# Designing a nanobody against a phage transcriptional protein

The target, a phage transcriptional protein from Gammaproteobacteria: MTAQPTQINLLNHHAAKRLRQLREQMALSRPKFADLLGIPPTTIKNYELGYREIGGGLFLLIANHPDLKQHIDWLLTGQAPSQIAEA

The starting nanobody binder, numbered sequentially along its chain: QVQLVESGGALVQPGGSLRLSCAASGFTFRNYIMRWYRQAPGKEREWVAGINTRLGSISYEDSVEGRFTISRDDARNTVYLQMNSLKPEDTAVYYCTKRDARPPPGSGLDYWGQGTQVTVSS

All structures and outcomes here are predicted, not measured, and real binding may differ.

## Round 1

Binder Gly50, which grazes target Ala27, changes to Ala. Binder Ser59, which hydrogen-bonds to the target backbone at Ala27 and Ser29, changes to Gly. The pair is expected to lower affinity sharply. No reliable pose emerges, and neither change can be blamed alone. The starting design remains the parent.

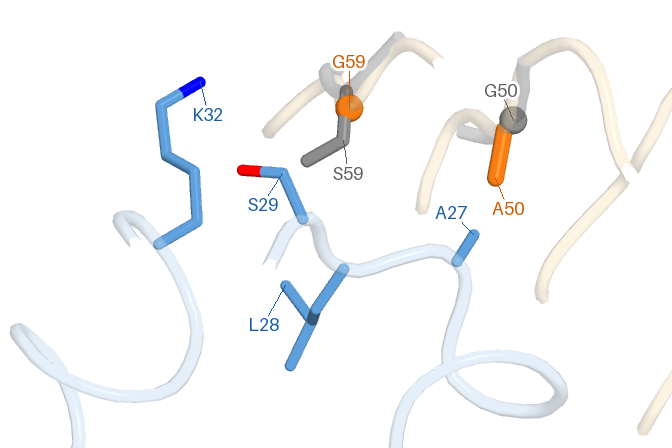
Ser59 to Gly and Gly50 to Ala, overlaid on the parent's pose near target Ala27 and Ser29, with old side chains gray, new ones orange and target residues blue. These views use one predicted model apiece and draw its polar contacts as dashes; the text counts only contacts that most of the models share.

## Round 2

Phe29 to Ser changes a residue without steady target contact, and Ser57 to Val one that brushes target Ala27 and Leu28. I'd call the pair a predicted winner, and it becomes the parent. Binder Ser29 also lacks steady contact, while Val57 rests against target Leu28 and Lys32, a plausible but unisolated hydrophobic gain.

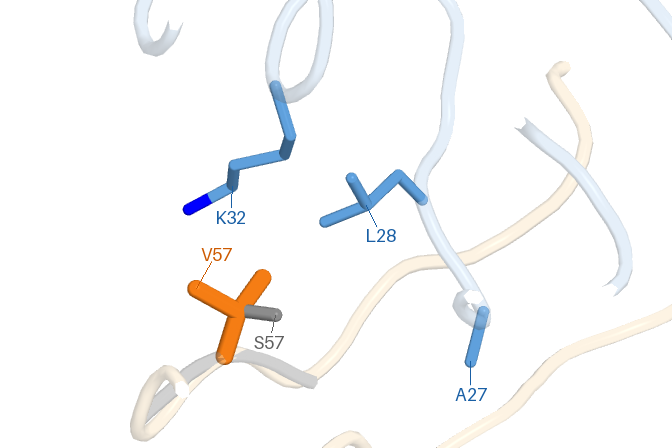
Ser57 to Val beside target Ala27, Leu28 and Lys32.

## Round 3

Gly50 to Ala, beside target Ala27, comes with Ser107 to Ala, at a position without lasting contact. This variant probably binds far worse, as modelled. It has no dependable pose; perhaps even a methyl group crowds position 50.

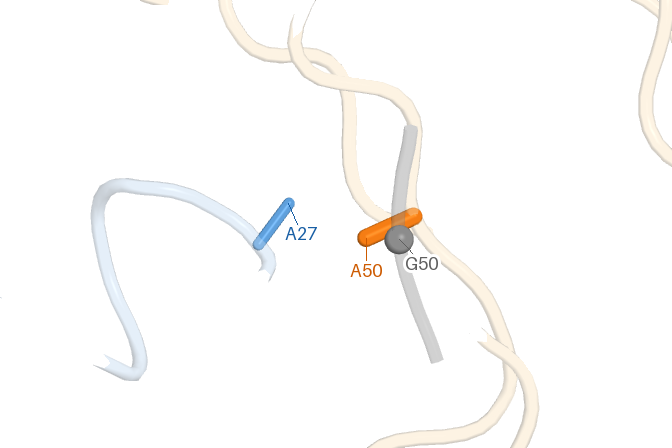
Gly50 to Ala beside target Ala27.

## Round 4

Next come Asn52 to Trp and Arg102 to Thr. Asn52 hydrogen-bonds to the backbone of target Met26, and Arg102 skims target Gln70. The predicted verdict is a badly impaired binder. The model cannot place it confidently, possibly because a bulky ring replaces a compact hydrogen-bonding group.

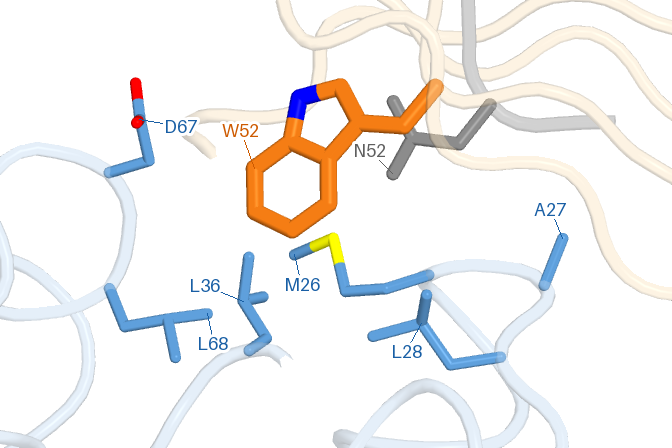
Asn52 to Trp near target Met26, Leu28 and Asp67.

## Round 5

Asn52 to Lys alters the same partner of target Met26, while Pro105 to Ala alters a residue lying against target Leu22, Gln25 and Trp74. In the model, the pair appears to compromise binding severely. No clear pose forms, and either site could be responsible.

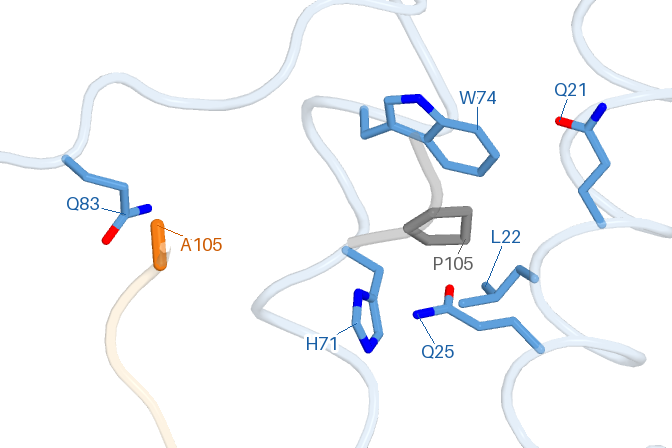
Pro105 to Ala, overlaid on the parent's pose near target Leu22, Gln25 and Trp74.

## Round 6

Leu55, against target Leu28 and Asp67, changes to Lys, and Pro104, grazing target His71 and Pro81, changes to His. Together they hurt computed binding greatly. The pose shifts: His104 meets target Trp74, Ala80 and Pro81, but Lys55 leaves its old partners and binder Arg54 loses its salt bridge to target Asp67. Charge may be unwelcome beside target Leu28.

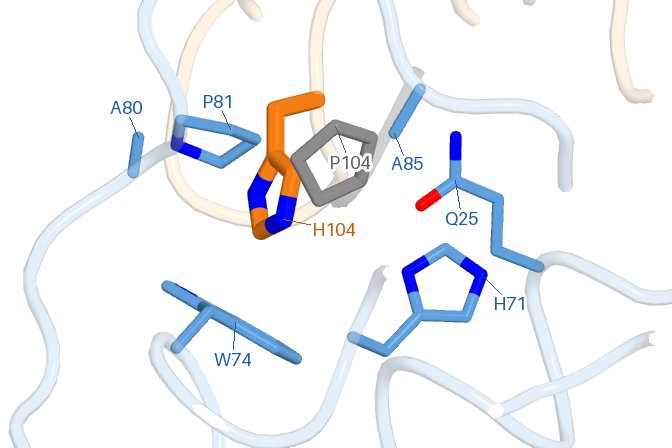
Pro104 to His near target Trp74, Ala80 and Pro81.

## Round 7

Ser59 to Val, alone, replaces the residue bonded to the target backbone at Ala27 and Ser29. It is expected to lower affinity steeply. No trustworthy pose remains, suggesting that the site needs serine's hydroxyl, its small size, or both.

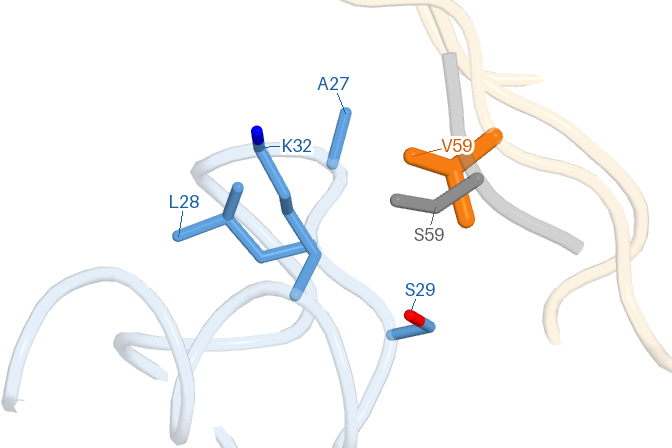
Ser59 to Val beside target Ala27, Leu28 and Ser29.

## Round 8

Pro103, brushing target His71, changes to Ala, and Pro105, against target Leu22, Gln25 and Trp74, changes to Val. I'd call this a winner for predicted binding, and both changes carry forward. Ala103 stays peripheral, while Val105 keeps proline's partners and adds target His71. Better hydrophobic fit or a freer loop could explain the gain.

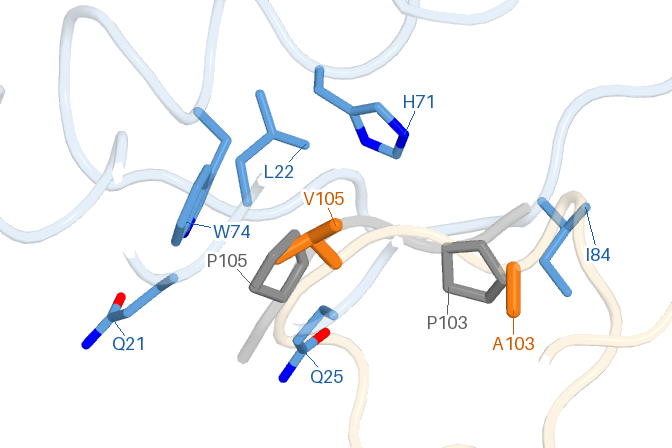
Pro105 to Val and Pro103 to Ala near target Leu22, Gln25, His71 and Trp74.

## Round 9

Asn52 to Asp and Ser59 to Asn alter the side chains that hold the target backbone at Met26, Ala27 and Ser29. The variant is predicted to bind far worse. It finds no convincing pose, so polarity alone seems insufficient at one or both sites.

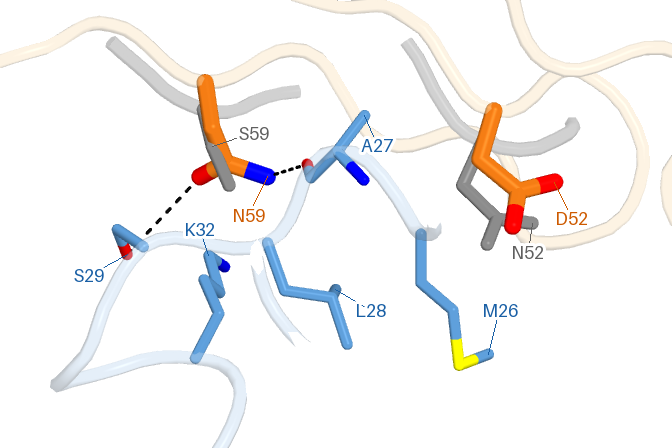
Ser59 to Asn and Asn52 to Asp near target Met26, Ala27 and Ser29.

## Round 10

Arg35 to Leu changes a CDR1 residue resting on target Gln25. The computed verdict is an improved binder, and the new parent. Leu35 contacts target Gln25 and Ala27, and binder Arg99 gains a hydrogen bond to that glutamine's backbone, although Leu55 and Val57 lose some packing. An uncharged aliphatic side chain likely suits this patch better.

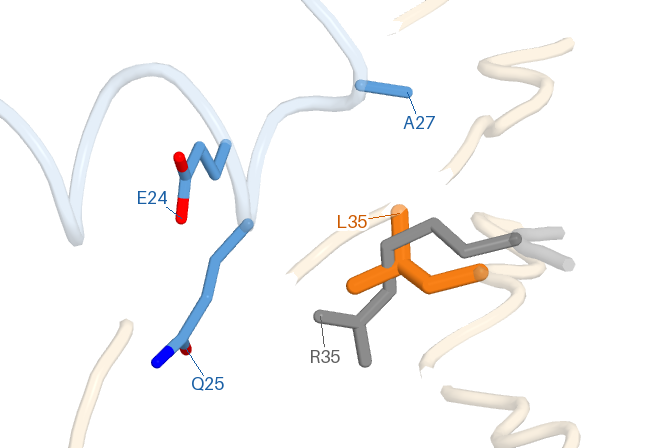
Arg35 to Leu beside target Glu24, Gln25 and Ala27.

## Round 11

Ile33, touching target Met26, changes to Met, and Arg54, salt-bridged to target Asp67, changes to Phe. The pair appears to compromise modelled binding heavily. Both keep their neighbors, but the salt bridge is gone. The contacts do not settle which change is costly.

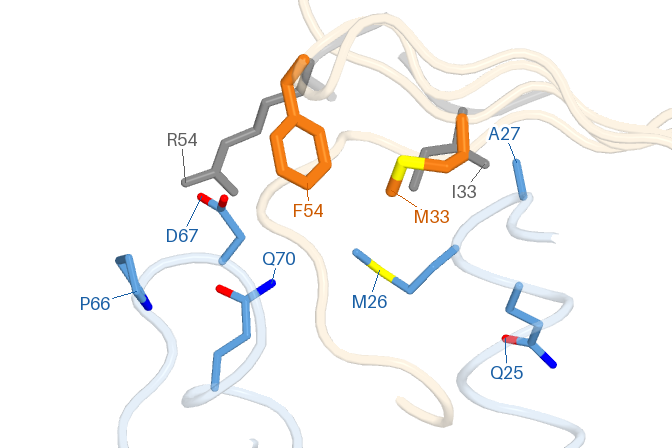
Ile33 to Met and Arg54 to Phe near target Met26 and Asp67.

## Round 12

Arg102 to Ser shortens a CDR3 residue that skims target Gln70 and Glu86. This neither helps nor hurts predicted binding, so the parent stays. Ser102 still brushes target Gln70, suggesting a tolerant edge position.

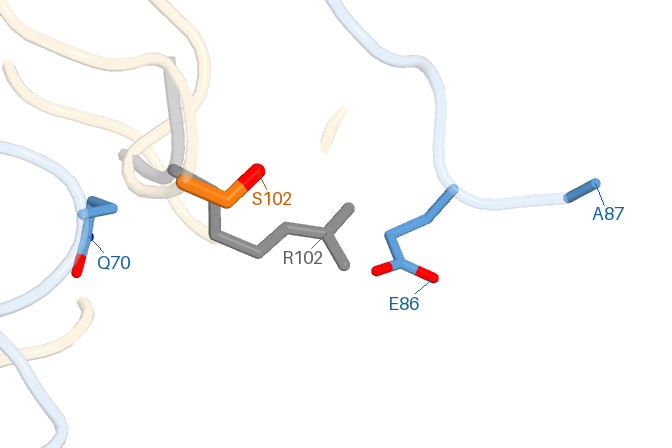
Arg102 to Ser near target Gln70 and Glu86.

## Round 13

Val57 to Tyr enlarges a residue now only grazing target Ala27, Leu28 and Lys32. It is expected to lower affinity. Tyr57 presses against target Leu28 and Lys32, but binder Leu55 loses target Leu28 and binder Arg99 loses packing with target Gln25. The ring may displace more useful contacts.

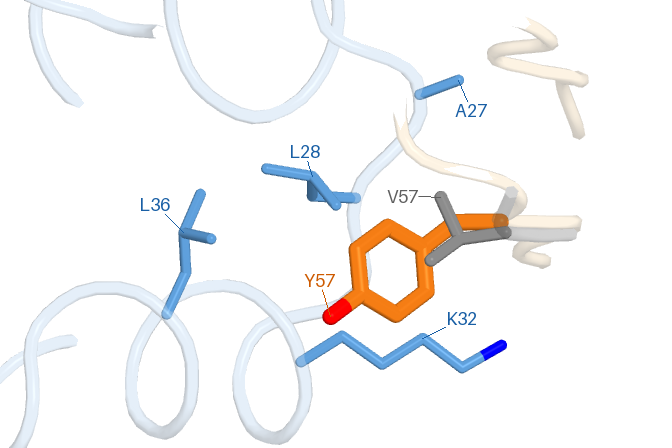
Val57 to Tyr beside target Leu28 and Lys32.

## Round 14

Leu35, against target Gln25 and Ala27, changes to Val, and Ile58, whose backbone hydrogen-bonds to target Lys32, changes to Tyr. I'd call the pair neutral for predicted binding, and the parent stays. Val35 retains target Ala27, but the Lys32 bond and binder Arg99's hold on target Gln25 disappear. New contacts from binder Ile33 and Trp47 may compensate.

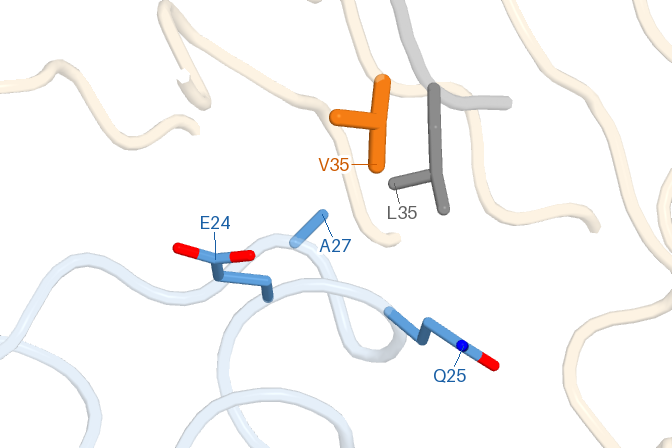
Leu35 to Val beside target Gln25 and Ala27.

## Round 15

Ser59, bonded to target Ala27 and Ser29, changes to Phe, and Gly106, skimming target Gln25, Trp74 and Ala80, changes to Ser. The modelled variant probably binds far worse. The Ser106 backbone bonds to target Gln25, but Phe59 merely leans on target Ser29, and binder Ile58 loses its bond to target Lys32. The missing CDR2 hydrogen bonds likely dominate.

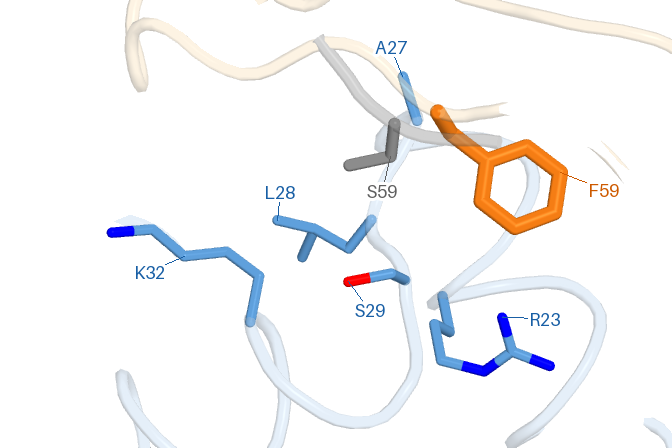
Ser59 to Phe near target Ala27, Ser29 and Lys32.

## Round 16

Leu35 to His replaces the residue lying against target Gln25 and Ala27. The predicted verdict is a greatly impaired binder. His35 keeps both contacts and hydrogen-bonds to the target backbone at Glu24 and Gln25, while binder Arg99 loses packing. Burying a polar ring may cost more than those bonds repay.

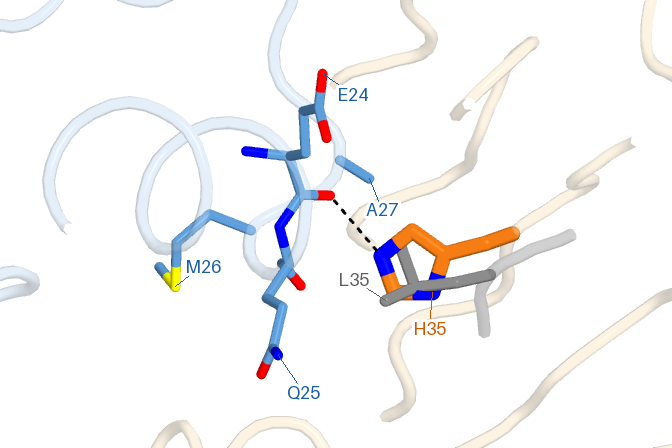
Leu35 to His beside target Glu24, Gln25 and Ala27.

## Round 17

Arg102 to Phe and Gly106 to Val alter light contacts, the first with target Gln70 and Glu86, the second with target Gln25, Trp74 and Ala80. In the model, the pair appears neutral and is not kept. The Val106 backbone bonds to target Gln25, and binder Ser107 bonds to target Gln21 and Trp74. The contacts do not explain the lack of benefit.

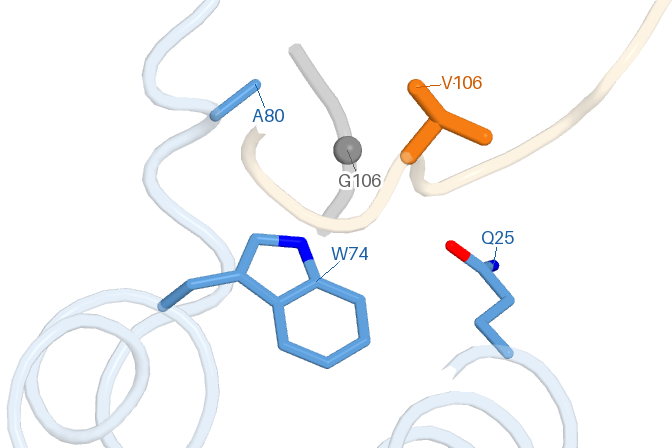
Gly106 to Val near target Gln25, Trp74 and Ala80.

## Round 18

Gly50 to Pro changes the CDR2 residue that grazes target Ala27. It hurts computed binding severely. As with both Ala50 variants, no reliable pose appears, so the site probably needs glycine's smallness or backbone freedom.

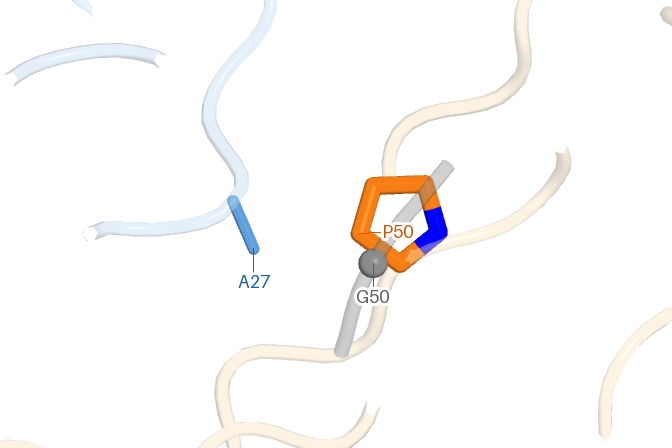
Gly50 to Pro beside target Ala27.

## Round 19

Arg54 to Met replaces the salt-bridge partner of target Asp67. It is expected to leave affinity intact, and the parent stays. Met54 only brushes that aspartate, so the bridge seems dispensable. The loss in round 11 more likely reflects Met33, the Phe54 ring, or their combination.

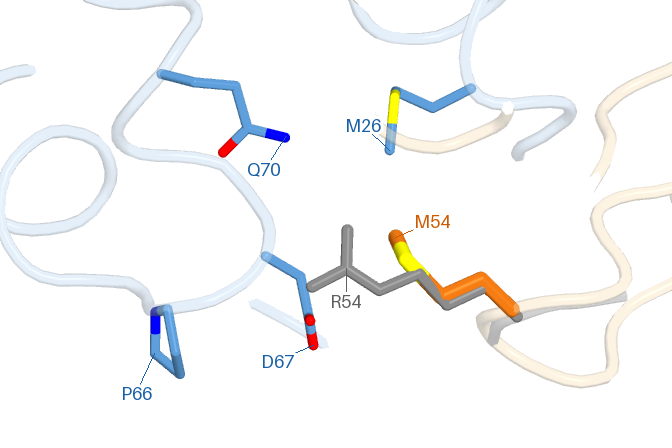
Arg54 to Met near target Pro66 and Asp67.

## What this target wants

The best design comes from round 10: QVQLVESGGALVQPGGSLRLSCAASGFTSRNYIMLWYRQAPGKEREWVAGINTRLGVISYEDSVEGRFTISRDDARNTVYLQMNSLKPEDTAVYYCTKRDARAPVGSGLDYWGQGTQVTVSS

It carries Phe29 to Ser, Arg35 to Leu, Ser57 to Val, Pro103 to Ala and Pro105 to Val. Its interface is confidently modelled, and it is predicted to bind far better than the start.

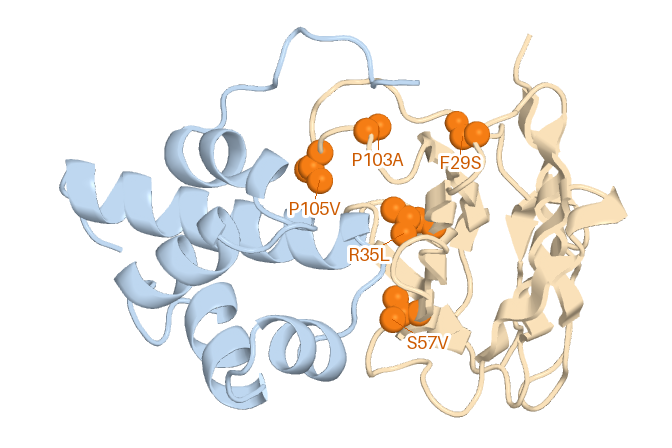
The final complex, with the target pale blue, the binder pale orange and side chains that differ from the start as orange spheres.

The predictions favor a compact CDR2 that hydrogen-bonds to the target backbone between Met26 and Ser29. That means keeping binder Ser59 and Gly50, and probably Asn52, although it is never changed alone.

Around this core they favor moderate aliphatic side chains: Leu35 against target Gln25 and Ala27 and, on evidence from paired changes, Ile33 against target Met26, Leu55 against target Leu28, and Val105 against target His71 and Trp74. Binder Trp47 and Arg99 add contacts around target Glu24 and Gln25 but are untested. Binder position 102 is tolerant, and position 54 accepts Met.

The predictions disfavor replacing binder Gly50 or Ser59, placing Arg or His at position 35, and placing Tyr at position 57. Extra hydrogen bonds alone do not ensure better predicted binding.